Replacements in a minibinder against a Rieske domain protein

A tryptophan stands out at this site, offering a partner both its broad indole ring and the backbone of the strand that carries it. It belongs to our target, a Rieske domain-containing protein from Pseudomonadota. Nobody has measured binding here; every structure and effect comes from a computational prediction.

The target sequence: MYPKNAWYVACTPDELQDKPLGRQICGEHMVFYRAHEGRVAAVENFCPHRGAPLSLGYVENGNLVCGYHGLVMGCDGKTVEMPGQRVRGFPCNKTFAAVERYGFIWVWPATRPWPTRR

The starting minibinder, 94 residues long: MRAFGFQIPDDASDEEIRAHVLAALDFARAMTPDPAAPVLLLFMAEERELRRRVRRLFEEEAARRGIRARRASGDPDDPDDPEGGILFRVTFRP

Here is the predicted structure of the unmutated complex.
Amino acid sequence: MYPKNAWYVACTPDELQDKPLGRQICGEHMVFYRAHEGRVAAVENFCPHRGAPLSLGYVENGNLVCGYHGLVMGCDGKTVEMPGQRVRGFPCNKTFAAVERYGFIWVWPATRPWPTRR
Amino acid sequence: MRAFGFQIPDDASDEEIRAHVLAALDFARAMTPDPAAPVLLLFMAEERELRRRVRRLFEEEAARRGIRARRASGDPDDPDDPEGGILFRVTFRP
Repeated sequence: MYPKNAWYVACTPDELQDKPLGRQICGEHMVFYRAHEGRVAAVENFCPHRGAPLSLGYVENGNLVCGYHGLVMGCDGKTVEMPGQRVRGFPCNKTFAAVERYGFIWVWPATRPWPTRR
Repeated sequence: MRAFGFQIPDDASDEEIRAHVLAALDFARAMTPDPAAPVLLLFMAEERELRRRVRRLFEEEAARRGIRARRASGDPDDPDDPEGGILFRVTFRP
């Protein structure tokens, strides 16, 4: 059993170029991609429209686009656009903290970020 | 090669840092079926002085356990180190 309150390697930077990358880490289905300015983003690998894996989509203008019906998701997990539909009523996808450090892309699988000061 | 990261709280005492280090070493050993295979351990710590304390305590605990360890990246004494962590390469071989 792997604890979720740790940083796990998702991929190398070379693996994460212009396409989204799907991974399952600690039982969480994640999609990694390079958002605006090349920053690493990680969200739940599930399109809120019809459930297609977002990892099969593409990145456009820093947003993740579902390959099935074109739903556009921002790095905060919120739907930015859905062609032909209003965006209200789509649930917000779970997001994961992800960082590029020391030649790896690391992800924090827990729903909260890493422990802070207490 | 396996790699695992651990977050050190900004206000951790030396005792708390040591507990994190020991947990990381125990976890890495459990996840490394071949003791000769290296494993990477990242300790994320934002404050430079905290990273110095982590390095010292990590090296002490690795030495006590007879574990071969060296810093692979992250230098708290380098003012230009931008990444906010310290990365060790560890081999549990006797």

That tryptophan is the target's Trp7, and the binder's first strand runs alongside it. The binder's second strand lays Leu40, Leu42 and Met44 across a surface formed by target Trp7, Arg101, Tyr102, Phe104 and Trp106. Every replacement is made in the binder, and each variant is compared with its parent, the best design so far.

Would Ser73Pro tighten or loosen the grip on the target? Prediction: neither, likely. Ser73, in the binder's third strand, rests against target Tyr102, whereas proline only grazes it. Meanwhile binder Asp81 gains a hydrogen bond to that tyrosine and binder Leu87 settles against it, which may make up the difference. The parent stays.

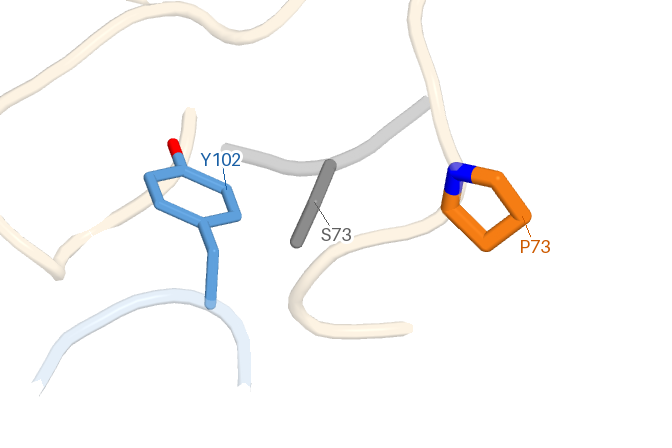
Ser73Pro beside target Tyr102, with the old side chain in gray, the new one in orange and the target in blue. The close-ups each come from a single predicted structure, whose polar contacts are dashed; the text follows the consensus of the predictions, so the two can differ.

Would the Ala3Val + Gly5Ala variant be preferred over the parent for engaging the target? Prediction: no, the parent binds far better. In the first strand, Ala3 lies against target Trp106 and Gly5 makes a backbone-to-backbone hydrogen bond with target Trp7. The variant cannot be placed on the target with confidence. Even a little extra bulk may hold the strands apart, though either replacement could be responsible.

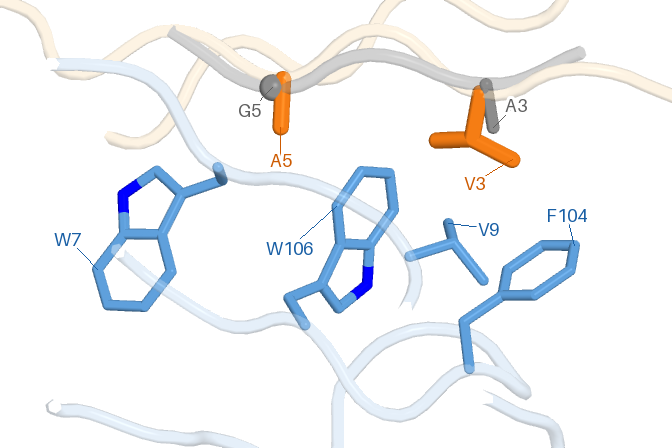
Ala3Val + Gly5Ala laid onto the parent's pose, with target Trp7, Val9, Phe104 and Trp106.

Does the Glu83Gln variant still hold onto the target as well as before? Prediction: yes, and even better. At this loop position both residues lean on target Arg101 and Tyr102, hydrogen-bond to Arg101 through their own backbone, and bond to the backbone of Tyr102. Elsewhere, binder Met31 leaves target Tyr2. These contacts do not explain the gain, although a neutral amide, able to donate hydrogen bonds, may suit the nearby backbone better than a carboxylate. Gln83 is carried forward.

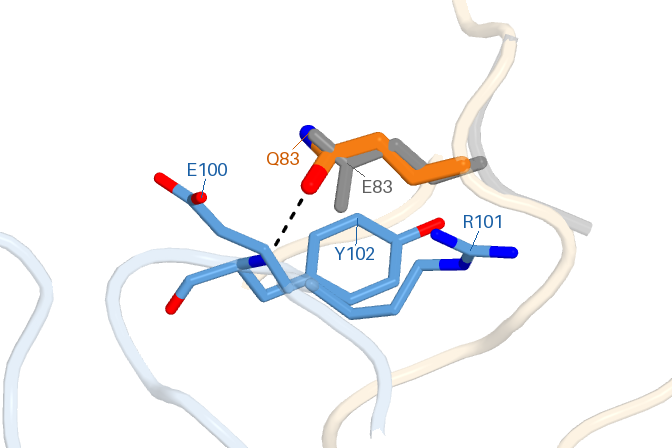
Glu83Gln with target Glu100, Arg101 and Tyr102.

Can you say whether, after Gly74Ala + Gly84Ala, the binder attaches better than before? Prediction: no, it attaches less well. Both loop glycines skim target Tyr102. Ala74 has no lasting contact, and Ala84 only brushes Arg101 and Tyr102. Binder Met44 loses target Arg101, although Met31 and Leu87 pick up target Tyr2 and Tyr102, respectively. Glycine allows backbone angles that alanine resists, so one or both loops may need that freedom.

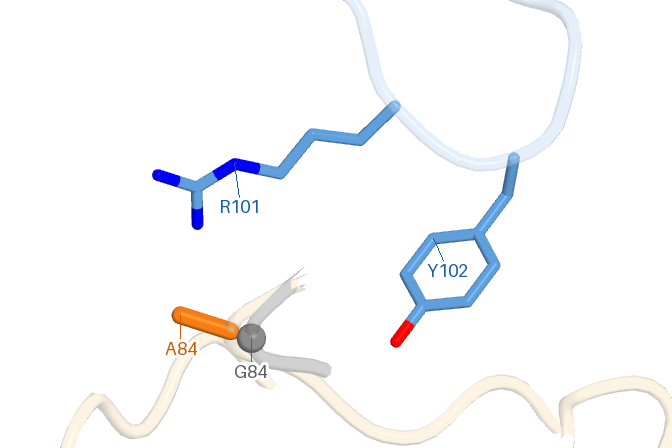
Gly84Ala near target Arg101 and Tyr102.

Would Glu15Asp + Leu25Phe strengthen or weaken the grip? Prediction: probably neither. Both positions lie in the first helix, and neither keeps contact with the target before or after. A shorter acid and a larger hydrophobic group seem to be tolerated there, and the parent is unchanged.

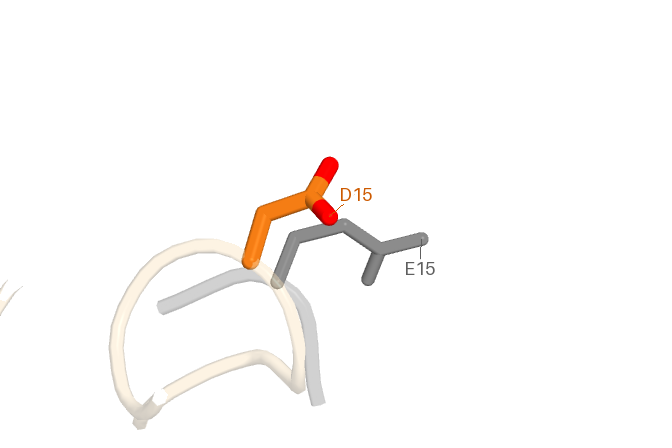
Glu15Asp, with no target residue close enough to draw.

Would Glu15Asp + Arg71Leu be preferred over the parent? Prediction: no; neither binds better. Position 71, in the third strand, stays clear of the target as arginine or leucine, and position 15 again makes no contact. Binder Asp81 comes to rest on target Tyr102 without evident benefit, so the pair is left behind.

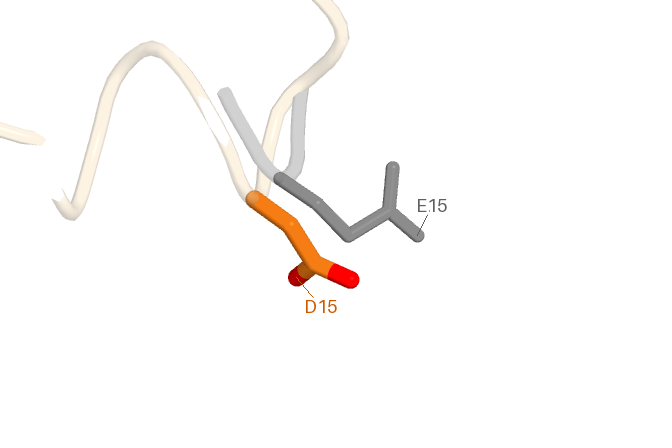
The Glu15Asp replacement, too far from the target for any of its residues to appear.

Does the Phe27Leu + Gln83Leu variant hold on as well as its parent? Prediction: no, it holds on less well. In the first helix, Phe27 grazes target Tyr8, while Leu27 sits against target Pro3. Leu83 keeps the packing and its backbone bond to target Arg101, but its hydrocarbon side chain cannot hydrogen-bond to the backbone of Tyr102. Binder Met44 also loses Arg101, while binder Arg2, Phe4 and Met31 engage target Tyr2. The missing hydrogen bond is a plausible cause, but the two replacements are not separated.

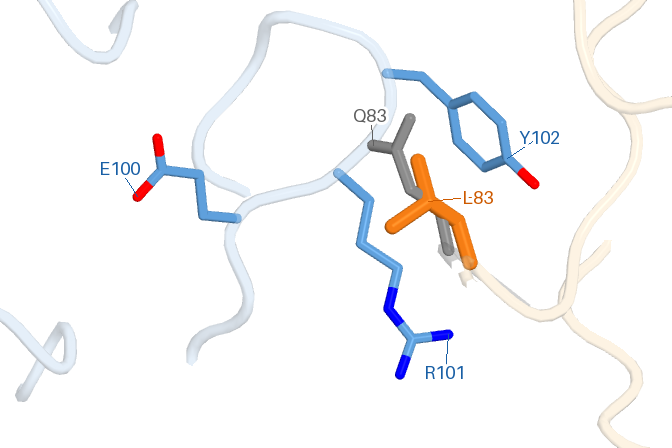
Gln83Leu with target Glu100, Arg101 and Tyr102.

After Gly85Leu, would you say the binder attaches better? Prediction: no, it attaches far less well. Gly85, in the fourth strand, hydrogen-bonds through its backbone to target Tyr102. With leucine, no reliable bound arrangement emerges. This replacement comes alone, so the loss belongs to it; the likely reason is that the close approach to the tyrosine leaves no room for a branched side chain.

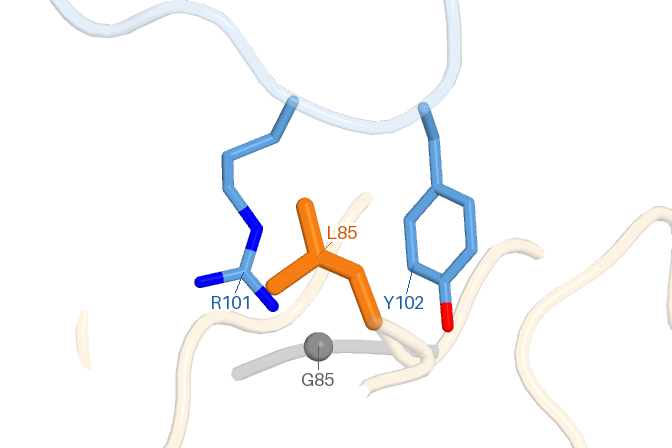
Gly85Leu beside target Arg101 and Tyr102.

Would Gly5Leu + Phe6Leu tighten or loosen the grip? Prediction: loosen it, by a lot. In the parent, Gly5 pairs with the backbone of target Trp7 and Phe6 lies against target Tyr2. The variant's position on the target is uncertain. Crowding at position 5 is a reasonable suspicion, though losing the neighboring aromatic ring may matter too.

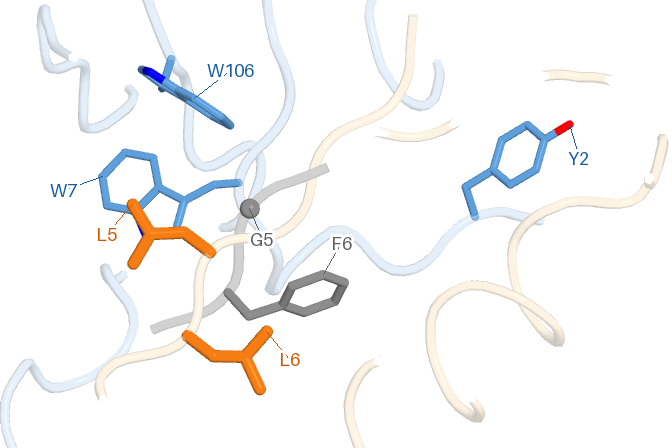
Gly5Leu + Phe6Leu with target Tyr2, Trp7 and Trp106.

Would the Asp10Glu variant be favored over the parent for engaging the target? Prediction: no; the two bind about equally. Asp10 sits in a loop with no persistent target contact. Glutamate carries the same charge one carbon farther and just reaches target Thr116, while binder Met31 regains target Tyr2. These peripheral contacts appear to add little, and Asp10 stays.

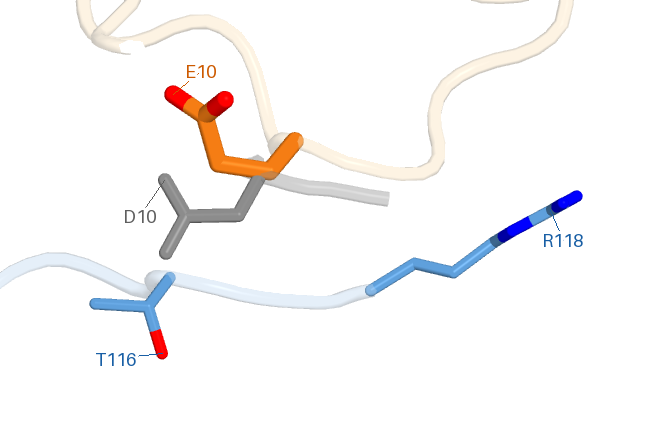
Asp10Glu near target Thr116 and Arg118.

Does the Phe4Leu + Gly5Pro variant still hold on as well as before? Prediction: no, it holds on far less well. The parent's Phe4 rests on target Tyr8, next to the bond between Gly5 and target Trp7. The variant yields no trustworthy complex. Proline lacks a backbone amide hydrogen and fits poorly within paired strands, so it may break that pairing; the share due to Leu4 is unknown.

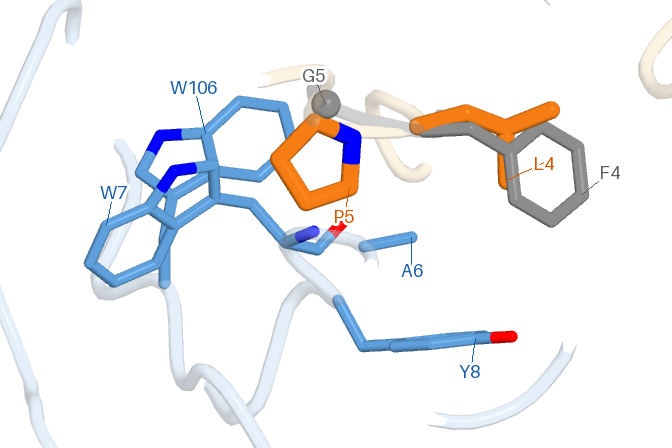
Phe4Leu + Gly5Pro laid onto the parent's pose, with target Ala6, Trp7, Tyr8 and Trp106.

Can you tell whether Gly5Trp makes the binder attach better? Prediction: no, it attaches much less well. Here the glycine that pairs with target Trp7 is replaced on its own, and that is enough to leave the binder without a dependable placement. An aromatic surface might seem to welcome another ring, but alanine, leucine and proline here also accompany large predicted losses, suggesting that space is the constraint.

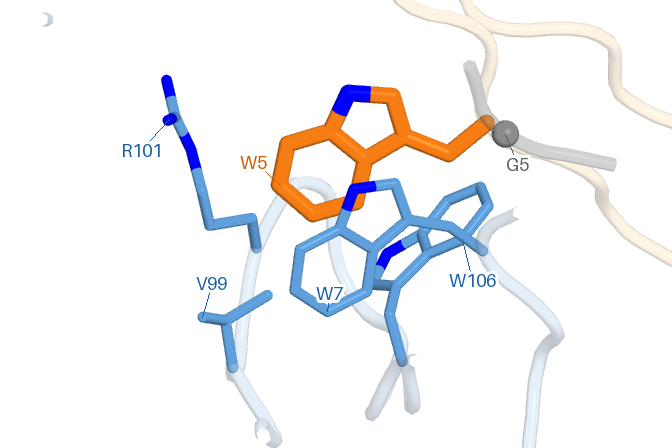
Gly5Trp among target Trp7, Val99, Arg101 and Trp106.

Would Gln7Pro + Leu25Phe tighten or loosen the hold on the target? Prediction: tighten it. Binder Gln7, in the first strand, hydrogen-bonds to target Trp7 and Trp114 and lies against Trp108 and Trp114. Proline gives up the bonds but keeps the packing, and its rigid ring may suit those indole faces. Phe25 stays off the target. Binder Phe27, Met31 and Asp81 gain contact with target Ala6, Pro3 and Tyr102, respectively, while Met44 loses Arg101. Leu25Phe made no evident difference in its earlier pairing, which points toward the proline without proving it. Both are carried forward.

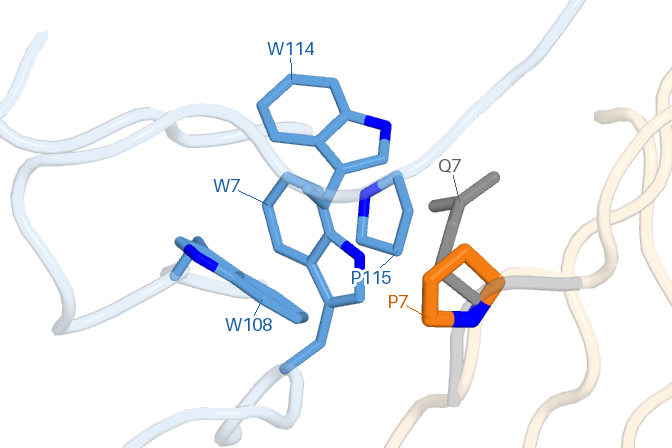
Gln7Pro with target Trp7, Trp108, Trp114 and Pro115.

Would the Ala3Phe variant be preferred over this parent? Prediction: no, the parent binds far better. The methyl group of Ala3 tucks against target Val9 and Trp106, and with phenylalanine no convincing complex forms. Together with the earlier variant containing valine here, this suggests a recess that fits only a small side chain.

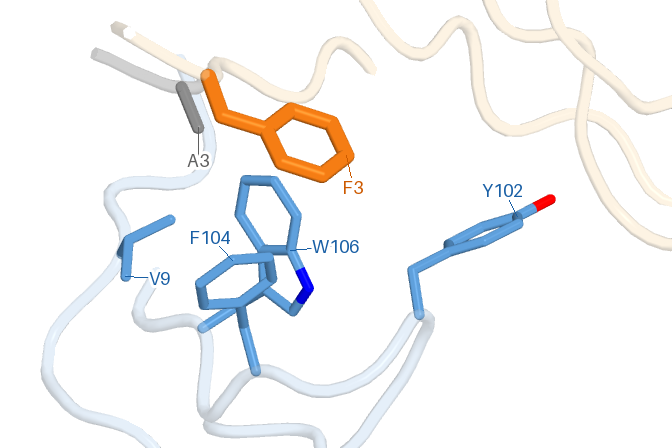
Ala3Phe with target Val9, Tyr102, Phe104 and Trp106.

Does the Gly5Gln + Gly85Trp variant keep as good a hold on the target? Prediction: no, its hold is far weaker. These glycines make backbone hydrogen bonds to target Trp7 and Tyr102, respectively, and the variant cannot be positioned reliably. Each site has already rejected a bulky residue on its own, so either replacement might suffice.

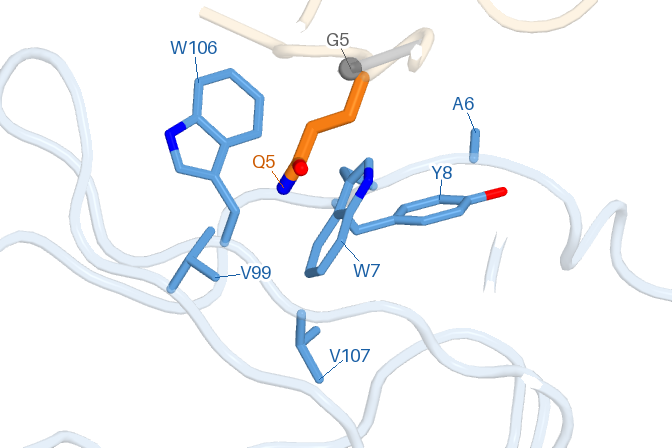
Gly5Gln laid onto the parent's pose, near target Ala6, Trp7, Tyr8 and Trp106.

After Pro7Gln + Arg71Leu, would you expect the binder to attach better? Prediction: no, it attaches less well. Gln7 recovers a hydrogen bond to target Trp7 and still touches Trp108 and Trp114, while Leu71 stays off the target. Binder Met44 regains target Arg101, but binder Glu46 loses its salt bridge to that arginine, and Phe27 and Met31 lose target Ala6 and Pro3. Since Arg71Leu seemed harmless earlier, removing the proline is the likelier cause.

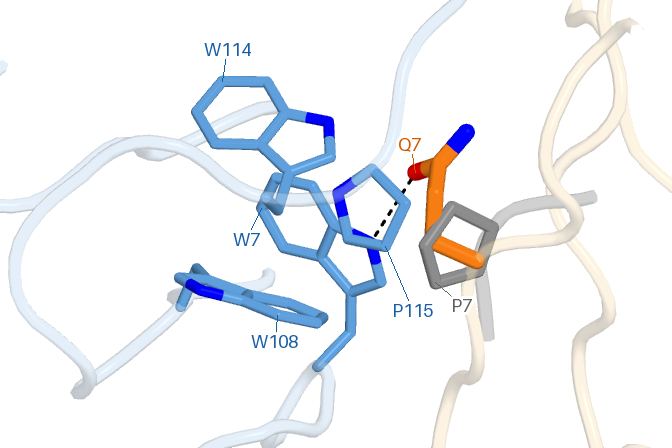
Pro7Gln with target Trp7, Trp108, Trp114 and Pro115.

Would Ala12Gly + Pro82Glu tighten or loosen the grip? Prediction: tighten it. Neither loop position holds a contact with the target before or after, and binder Gln83 stops packing against target Arg101, so the contacts offer no explanation. Both replacements allow more backbone freedom, which might help the loops settle, but neither can be credited alone. Both join the parent.

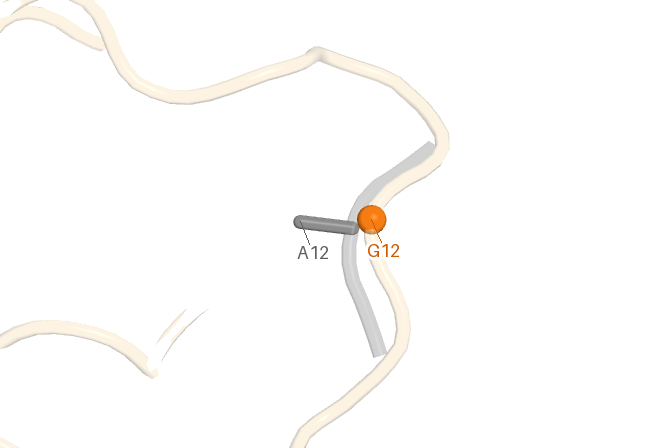
Ala12Gly, with no target residue near enough to show.

Would Pro7Gln + Gly12Ala be preferred over the parent for engaging the target? Prediction: no, the parent binds better. Gln7 again bonds to target Trp7 and lies against Trp108 and Trp114, and position 12 remains out of contact. Binder Gln83 regains its packing on target Arg101, but binder Phe6 and Phe27 both lose target Ala6. This fits the idea that proline helps seat the surrounding interface, although Gly12Ala may contribute. The parent stays.

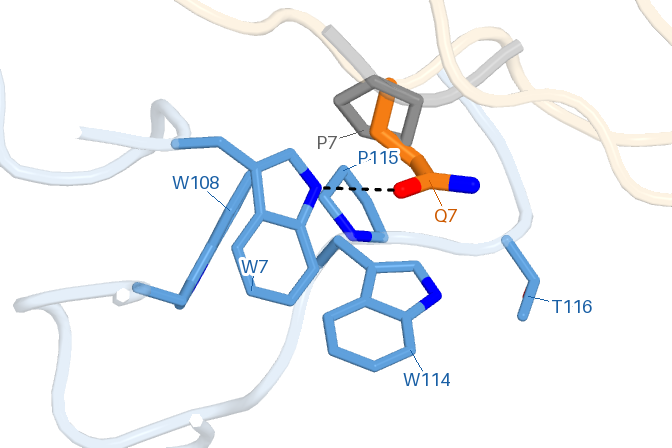
Pro7Gln with target Trp7, Trp108, Trp114, Pro115 and Thr116.

The best design overall thus carries Gln7Pro + Ala12Gly + Leu25Phe + Pro82Glu + Glu83Gln. It is predicted to bind far better than the starting design, and its interface is modelled with confidence.

Its sequence: MRAFGFPIPDDGSDEEIRAHVLAAFDFARAMTPDPAAPVLLLFMAEERELRRRVRRLFEEEAARRGIRARRASGDPDDPDDEQGGILFRVTFRP

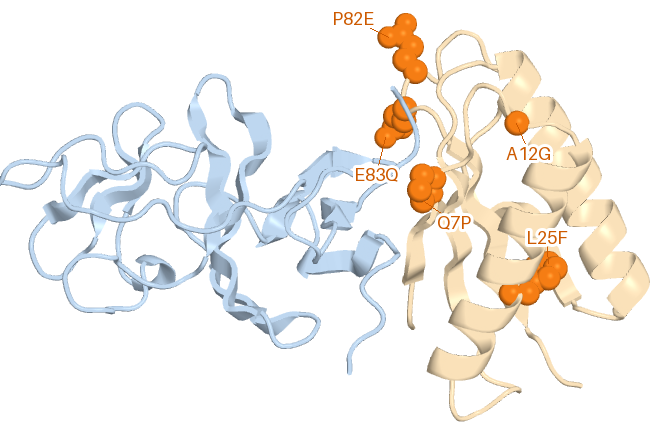
The whole final complex, with the target in pale blue, the binder in pale orange and the side chains that differ from the start as orange spheres.

What, then, does this target want from a binder? Above all, the predictions favor small residues where the chains come close: Gly5 pairing with the backbone of target Trp7, Gly85 bonding to target Tyr102, and Ala3 against target Trp106. Around them, the modelled interface uses hydrophobic side chains. Binder Phe4, Phe6, Phe27 and Met31 cover the target's stretch from Pro3 to Tyr8, while Leu40, Leu42, Met44 and Leu87 meet its aromatic rings, though most of these go unvaried.

Against target Trp108 and Trp114, the favored designs have proline at position 7, even though glutamine offers hydrogen bonds. Beside target Arg101 and Tyr102, the predictions favor a neutral, polar glutamine at position 83, accompanied in the final model by a salt bridge from binder Glu46 and a hydrogen bond from Asp81. They also favor Gly12 and Glu82 as a pair, and keeping Gly74 and Gly84 as a pair. What they argue against most strongly is added bulk at binder positions 3, 5 and 85, however inviting the target's aromatic surface looks.